# Changing a nanobody against UPF0102 protein Pan44_44220

Target, the bacterial UPF0102 protein Pan44_44220: MNPRGWLTRLLGDEGERIAARHLKSKGYRILARQARSRLGEIDLIARDRDVIVFVEVKSRRDQREGSPAEAVDRRKQRKLTQLALGWLKTRRLLGHPARFDVIAIRWDADGKPDIKHEQSAFDAADLGQMY

Starting nanobody, numbered sequentially: QVQLQESGGGLVQAGGSLRLSCAASGTFSVVLKMGWYRQAPGKEREFVAAISVFRRINYADSVKGRFTISRDNAKNTVYLQMNSLKPEDTAVYYCAVEVLPSLDGPWEDYWGQGTQVTVSS

Backbone model:
């Protein structure tokens, strides 16, 4: 077993658990975790009242200069959109109200998580030349 | 292949209303976004409004509060209710759709032929 892969998996799993707890504290219901398909994986799927929420969890542990917590890039937005459509289609929920959220988690020097939850982080259908 | 059928344009006095419709037909897995653009003579085509399969709506600032977009997913039809029309709304209105022919394939854009809206003072 690759020691680096094991540690990375543990840190990712911790971030997902923190994100799930955050969502529950806001009254969301968790519908799925690590939802896999042929096209990839969705970190969390939740329900906020009548809205299905697809959640990308971004977590960083170190304090080094580097990538800031930032918006999901356009290629990732497209992939997440396709994954979400597949999930909805399988459950006959295509056309149901939905959105994409990003939860960014960074641990401070004391090991306390700093959570930033961006609701509607991107418009899932921003394709081609349309807004 | 997707085909778009637009309707509802015409001539109307300032302050009046029109309702545009655009129906998408053909082969596709999902119609991701449906919307409207417009082009006045001598001007570039500009965004008006769009609504996604997830029911997210965007409007151009120039039409907010006066125009309302909606969609009927069963009919793959988008509607644009245009109220409080002004002479500067005069343009050819183009329906535009983004589709996924296959869930794992590329996204495709299609455009209608356009429908004329003329607002007289």
């Amino acid at each position: 077993m690759n020691p680096r892969g094991w540690l990375t998996r543990l840190l990712g799993d911790e971030g997902e658990r923190i994100a799930a707890r955050h969502l529950k504290s806001k009254g969301y219901r968790i519908l799925a975790r690590q939802a896999r398909s042929r096209l990839g994986e969705i970190d969390l799927i939740a329900r906020d009242r009548d809205v299905i929420v697809f959640v990308e969890v971004k977590s960083r542990r170190d304090q080094r200069e580097g990538s800031p917590a930032e918006a999901v890039d356009r290629r990732k937005q497209r992939k997440l959109t396709q994954l979400a459509l597949g999930w909805l289609k399988t459950r006959r929920l295509l056309g149901h109200p939905a959105r994409f959220d990003v939860i960014a988690i960074r641990w401070d020097a004391d090991g306390k998580p700093d959570i930033k939850h961006e609701q509607s982080a991107f418009d899932a259908a921003d394709l081609g030349q349309m807004y | 292949q997707v085909q778009l059928q637009e309707s509802g344009g015409g001539l109307v006095q300032a302050g009046g209303s029109l309702r545009l419709s655009c129906a998408a037909s053909g082969t596709f897995s999902v119609v991701l976004k449906m919307g409207w653009y417009r082009q006045a003579p001598g001007k570039e085509r500009e965004f008006v409004a769009a609504i996604s399969v997830f029911r997210r709506i965007n409007y151009a600032d120039s039409v907010k509060g006066r125009f309302t977009i909606s969609r009927d997913n069963a009919k793959n039809t988008v509607y644009l209710q245009m109220n409080s029309l002004k002479p500067e709304d005069t343009a050819v209105y183009y329906c535009a759709v983004e589709v996924l022919p296959s869930l794992d394939g590329p996204w495709e854009d299609y455009w209608g032929q356009g429908t004329q809206v003329t607002v007289s003072s």

All structures and binding effects here are computed, not measured.

## Step 1: V30P/G35E/V53A

In the binder's CDR1, V30 rests on target L85 and G35 grazes M130. V53 in CDR2 brushes target L85, G95 and H96. V30P/G35E/V53A: keep or toss, binding-wise?

Prediction: Toss; modelled binding worsens sharply, and the starting sequence remains the working design. No reliable pose emerges. Proline may distort CDR1, or glutamate may crowd the space around position 35.

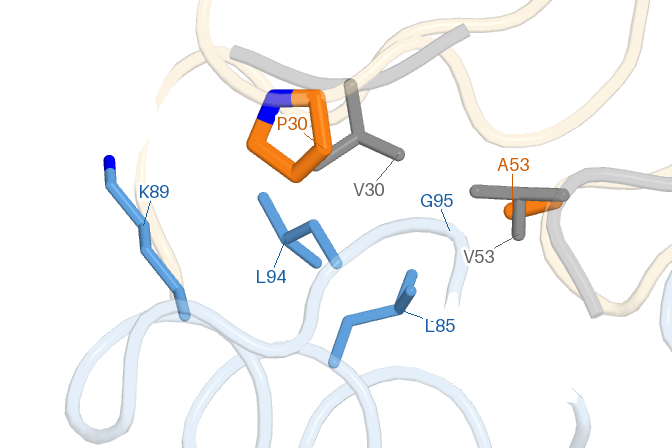
V53A and V30P, with old side chains gray, new ones orange, and target L85, K89, L94 and G95 blue. Throughout, dashed lines are the polar contacts of just the one model drawn; some don't hold up in repeat predictions, and the text doesn't count them.

## Step 2: D109L

D109 in CDR3 only skims target G128 and Q129. Is binding lower or higher after D109L?

Prediction: Higher in the model, so D109L enters the working design. Leucine settles against target Q129 and M130, while binder L103 takes over from L32 on target L85. A nonpolar side chain may pack beside methionine more readily than a carboxylate.

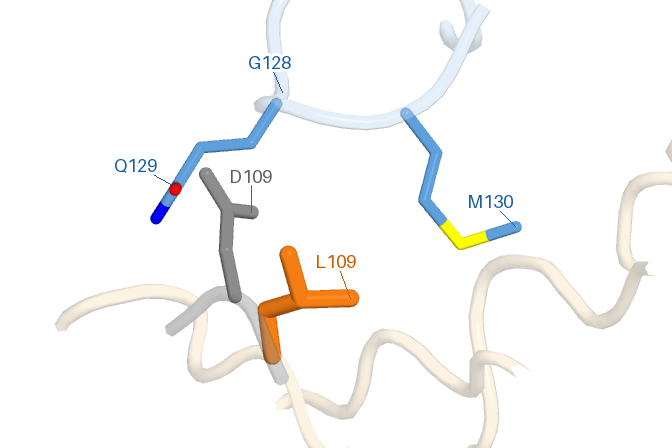
D109L beside target G128, Q129 and M130.

## Step 3: E98F

E98 in CDR3 lies against target G128 and M130 and hydrogen-bonds to the Q129 backbone. Would you call E98F a gain or a loss for binding?

Prediction: Seemingly neither; computed binding is about the same, and E98 stays. Phenylalanine retains only the G128 contact, and binder W111 replaces F47 against target Y131. The glutamate's hydrogen bond appears dispensable.

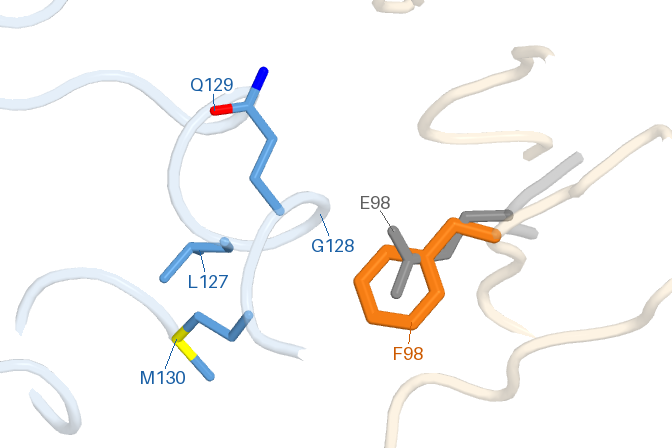
E98F with target L127, G128, Q129 and M130.

## Step 4: K33N/F54M/L103E

K33 in CDR1 hydrogen-bonds to the target backbone at A125 and M130. F54 in CDR2 fills a target pocket formed by T81, L85, L88, A98, F100 and A124. L103 in CDR3 meets target Q82 and L85. Keep or toss K33N/F54M/L103E?

Prediction: Toss; expected binding is far weaker. The nanobody cannot be placed with confidence. Removing the pocket's ring and putting a charge beside target L85 could both contribute.

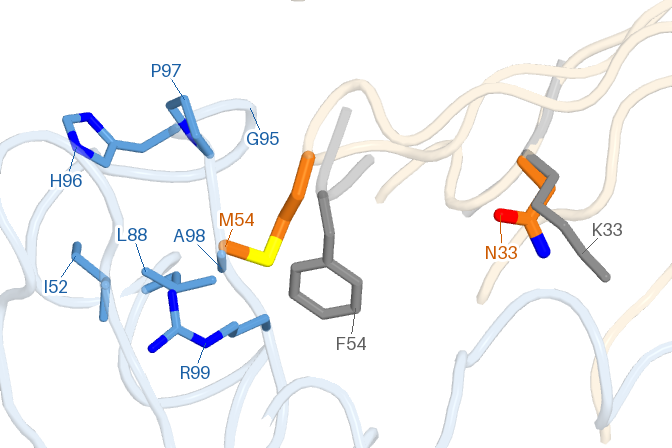
F54M and K33N laid onto the earlier pose, near target L88, H96, P97 and A98.

## Step 5: V30K/F54W/L100S

Binder V30 contacts target L85 and L94, F54 occupies the pocket, and CDR3's L100 grazes target Q82 and L85. Is binding lower or higher after V30K/F54W/L100S?

Prediction: Much lower by computation, with no dependable pose. Lysine and serine may be poor partners for the target's leucines, though the larger ring's effect cannot be separated from theirs.

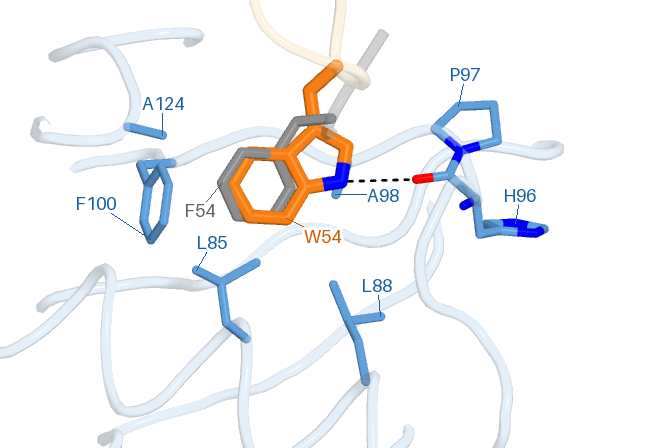
F54W among target L85, L88, A98, F100 and A124.

## Step 6: R55D/V97W/G105M

R55 in CDR2 lies along target G95, H96 and P97. In CDR3, V97 brushes target M130, and the G105 backbone hydrogen-bonds to target R78. Is R55D/V97W/G105M a gain or a loss?

Prediction: A modelled loss. Neither D55 nor W97 holds a lasting contact, and the M105 backbone bonds to target Q82 instead. Binder F54 loses its backbone hydrogen bond with target A98, suggesting that R55 may help hold its neighbor in place.

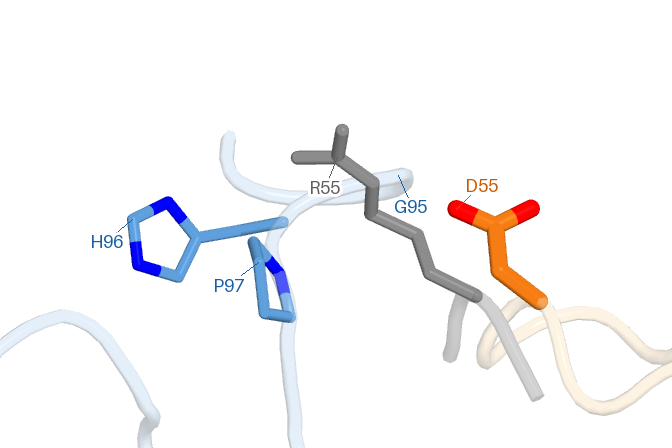
R55D next to target G95, H96 and P97.

## Step 7: V30W/M34V/W107E

In CDR1, V30 touches target L85 and L94, while M34 skims M130. W107 in CDR3 covers target R78, T81, L127 and G128. V30W/M34V/W107E: keep or toss?

Prediction: Toss; computed binding falls steeply. The pose shifts, W30 reaches target K89, V34 grazes L127, and E107 forms a salt bridge with target R78. These additions apparently cannot offset the lost packing, including that of binder K33 on target M130.

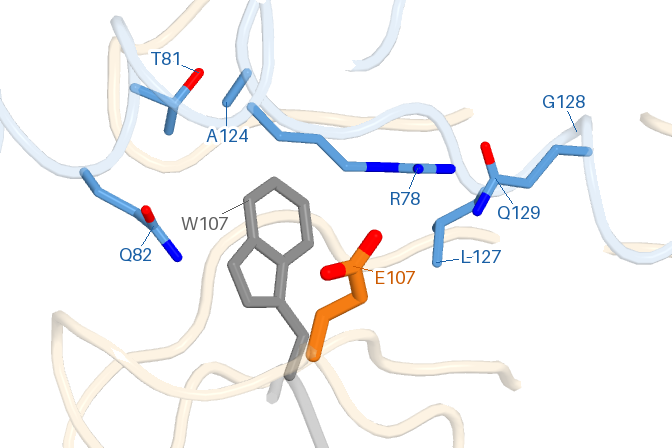
W107E with target R78, T81, L127 and G128.

## Step 8: F54S/R56Y/G105L

Binder F54 sits in the pocket, its CDR2 neighbor R56 forms a salt bridge with target D123, and G105 bonds through its backbone to target R78. Does F54S/R56Y/G105L leave binding lower or higher?

Prediction: Far lower in the model, which finds no convincing arrangement. Serine probably leaves the pocket unfilled, and tyrosine cannot replace arginine's charge.

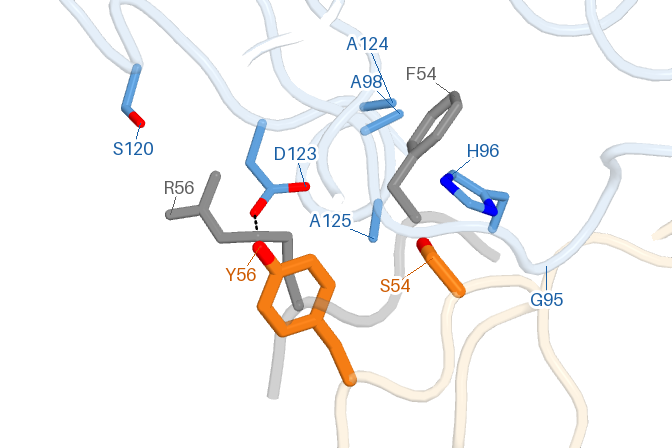
F54S and R56Y near target H96, A98, D123 and A124.

## Step 9: F54L/E98D/L103M

Besides F54 in the pocket, this step involves binder E98, against target G128 to M130, and L103, against target Q82 and L85. In your view, is F54L/E98D/L103M a gain or a loss?

Prediction: A loss in expected binding. D98 adds a hydrogen bond to the target's M130 backbone and M103 still meets L85, but L54 only brushes the pocket and loses the backbone bond to target A98. Leucine seems too small to stand in for the ring.

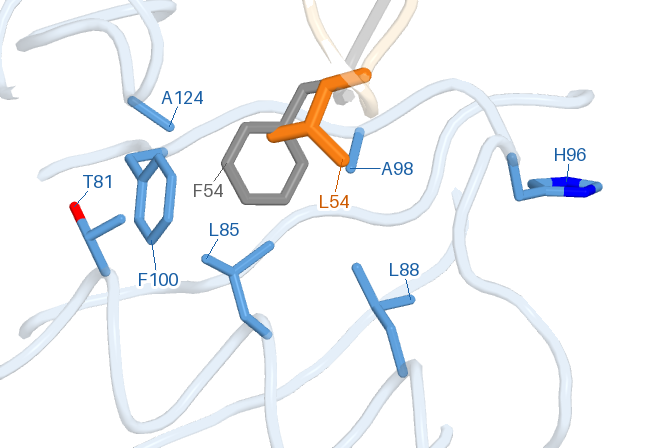
F54L among target T81, L85, L88, A98 and F100.

## Step 10: F54L/L103T/W107R

Binder F54 holds the pocket, L103 meets target Q82 and L85, and W107 spans target R78, T81, L127 and G128. Should we keep or toss F54L/L103T/W107R?

Prediction: Toss; modelled binding is much poorer, and no trustworthy pose remains. An underfilled pocket may be compounded by repulsion between the new arginine and target R78.

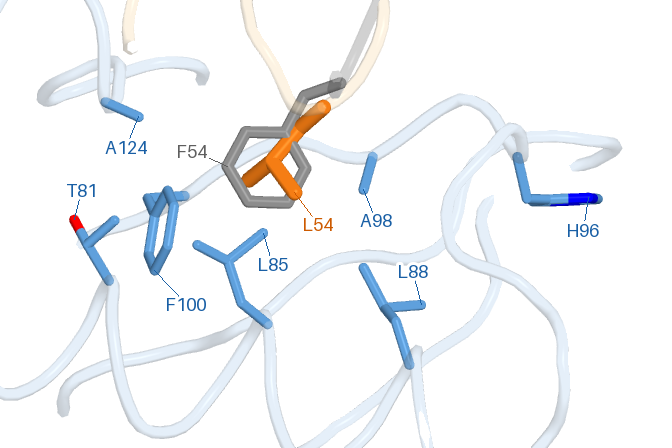
F54L with target L85, L88, H96, F100 and A124.

## Step 11: F54E

Binder F54 both packs into the largely nonpolar pocket and pairs its backbone with that of target A98. Is binding lower or higher after F54E alone?

Prediction: Far lower, as computed, with no settled pose. This single change shows how sensitive the position is. The likely cost is losing the ring's packing while offering a charge to hydrophobic walls.

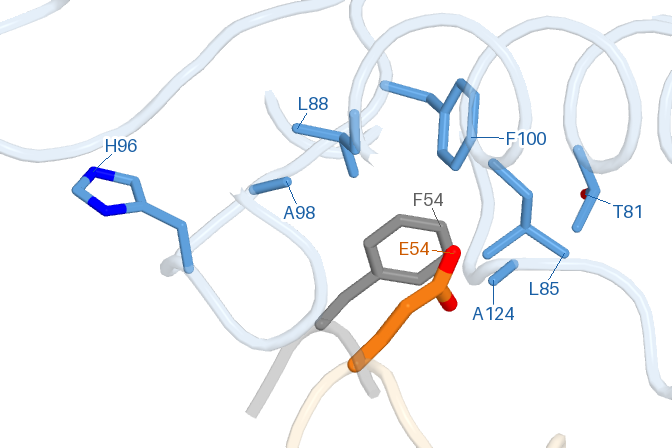
F54E among target L85, L88, A98, F100 and A124.

## Step 12: R56Q/G105A/W107F

Binder R56 pairs with target D123, the G105 backbone bonds to target R78, and W107 lies across target R78, T81, L127 and G128. Would you judge R56Q/G105A/W107F a gain or a loss?

Prediction: A large predicted gain, and all three changes join D109L in the working design. Q56 stays against target D123 and hydrogen-bonds to the A124 backbone. The A105 backbone bonds to target Q82, and F107 rests on target R78, T81 and Q82. Binder S29 now reaches target K89, and L32 meets T81 and L85. Together the changes may seat the loops better on this target helix, despite lost contacts at G128 to M130.

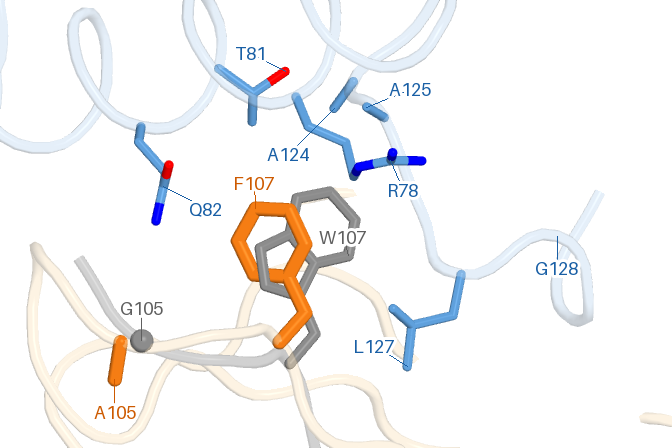
W107F and G105A beside target R78, T81, Q82 and L127.

## Step 13: L32A/F107V/E108K

L32 in CDR1 presses on target T81 and L85, and F107 on target R78, T81 and Q82. E108 in CDR3 has no consistent partner. L32A/F107V/E108K: keep or toss?

Prediction: Toss; expected binding drops heavily. A32 and V107 leave the helix for target L127, K108 remains unengaged, and binder A105 loses its bond to target Q82. The smaller side chains probably cannot maintain the grip on the helix.

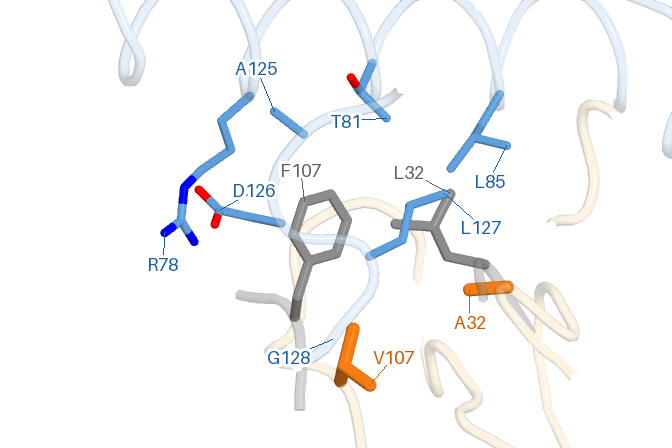
F107V and L32A with target R78, T81, L85 and L127.

## Step 14: F54M/D104L/F107T

Binder F54 fills the pocket, now also touching target A84. In CDR3, D104 grazes target L39 and Q82, while F107 leans on the helix. Is binding lower or higher after F54M/D104L/F107T?

Prediction: Lower in the model. L104 packs against target L39 and M54 preserves the backbone bond to target A98, but M54 and T107 both lose their helix packing. Aromatic rings seem better suited to reaching that surface.

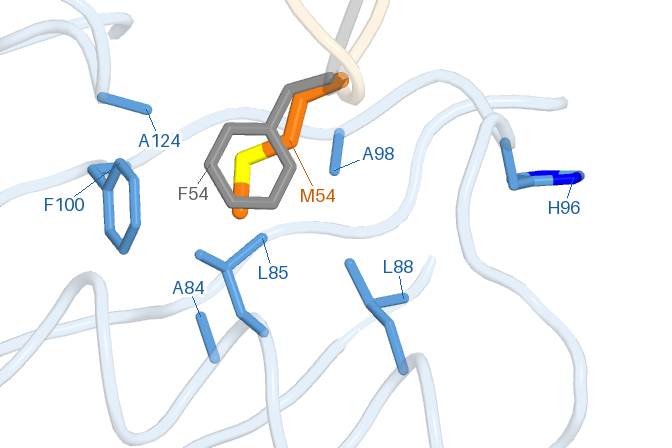
F54M among target A84, L85, L88, A98 and F100.

## Step 15: S29D/P101F/L109N

S29 in CDR1 hydrogen-bonds to target K89. In CDR3, P101 makes no lasting contact, and L109 now only skims target L127 and Q129. Is S29D/P101F/L109N a gain or a loss?

Prediction: A computed gain, and the working design takes all three. D29 forms a salt bridge with target K89, N109 meets target M130, and F101 has no stable partner. Binder L100 gains packing on target L85, as does W111 on M130 and Y131. The charge pair and added packing plausibly help, although no change is isolated.

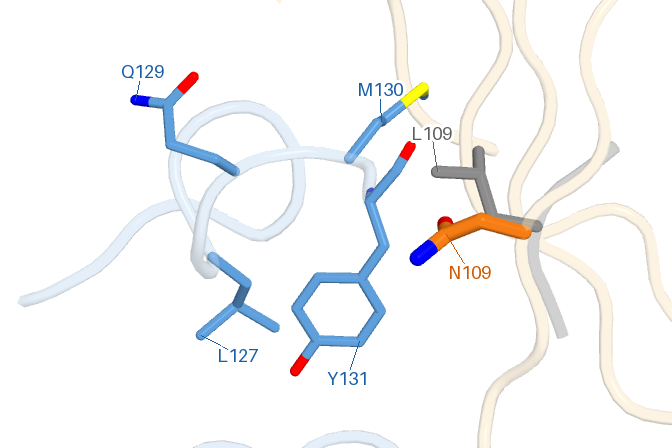
L109N beside target L127, Q129, M130 and Y131.

## Step 16: V53W/N58F/N109V

In CDR2, V53 lightly touches target L85, G95 and H96, and N58 skirts target D123, A125 and D126. Binder N109 rests on target M130. Keep or toss V53W/N58F/N109V?

Prediction: Toss; modelled binding worsens greatly. W53 packs and hydrogen-bonds at target L94 and F58 meets A125, but V109 disengages. Binder F54 loses target T81 and A84, so the added bulk may lever CDR2 out of position.

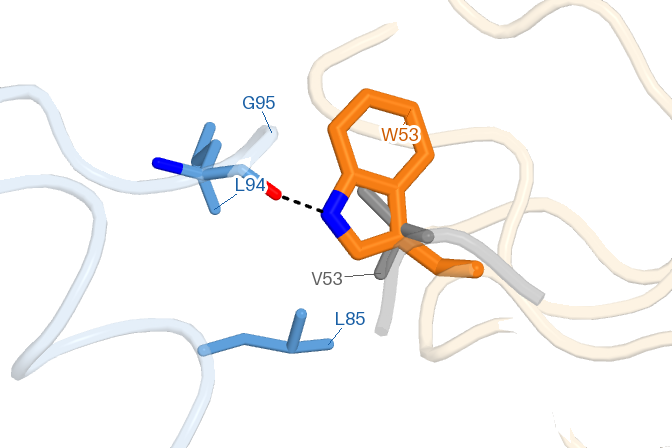
V53W near target L85, L94 and G95.

## Step 17: F54W/E98S/N109M

Binder F54 occupies the pocket, E98 now just brushes target R78 and M130, and N109 contacts M130. Is binding lower or higher after F54W/E98S/N109M?

Prediction: Lower by computation, so the working design stands. S98 hydrogen-bonds to target D126 and M109 retains M130. W54 touches the same pocket walls but trades the backbone bond with target A98 for a bond to the L94 backbone. The larger ring may fit only by disturbing the backbone pairing.

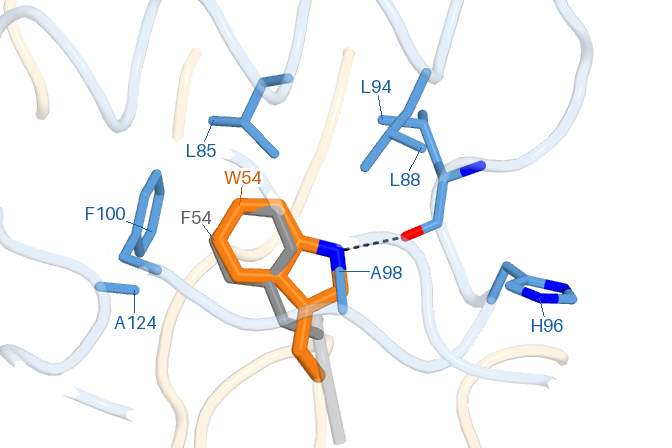
F54W among target L85, L88, L94, A98 and F100.

## What does this target want from a binder?

The best design carries S29D/R56Q/P101F/G105A/W107F/D109N, from steps 2, 12 and 15. Its interface is confidently modelled, and its predicted binding is far better than the start's.

Final sequence: QVQLQESGGGLVQAGGSLRLSCAASGTFDVVLKMGWYRQAPGKEREFVAAISVFRQINYADSVKGRFTISRDNAKNTVYLQMNSLKPEDTAVYYCAVEVLFSLDAPFENYWGQGTQVTVSS

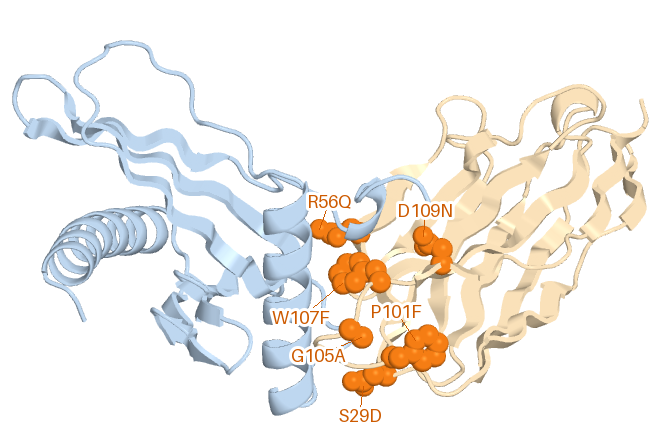
The final complex, with the target pale blue, the binder pale orange, and side chains that differ from the start as orange spheres.

The predictions favor phenylalanine at binder position 54, filling the hydrophobic pocket with its backbone bonded to target A98. Every variant replacing it fares worse, although only F54E is tested alone. Beside it, binder R55 lies on target P97, and neutral, polar Q56 bonds to the target's A124 backbone.

Along the target helix from R78 to K89, they favor nonpolar packing from binder V30, L32, L100, L103 and F107, a small residue at 105 whose backbone bonds to target Q82, and an acidic residue at 29 facing K89. Around target M130, binder K33, Y37, N109 and W111 provide packing. Both leucine and asparagine at 109 appear in improved designs, so that position need not be hydrophobic.

The predictions argue against charge at 54 and, on the evidence of combined changes, against shrinking 32 and 107 to small side chains, charging 107, or crowding 53 and 58 with rings. New contacts elsewhere do not appear to repay a loosened hold on the pocket and helix.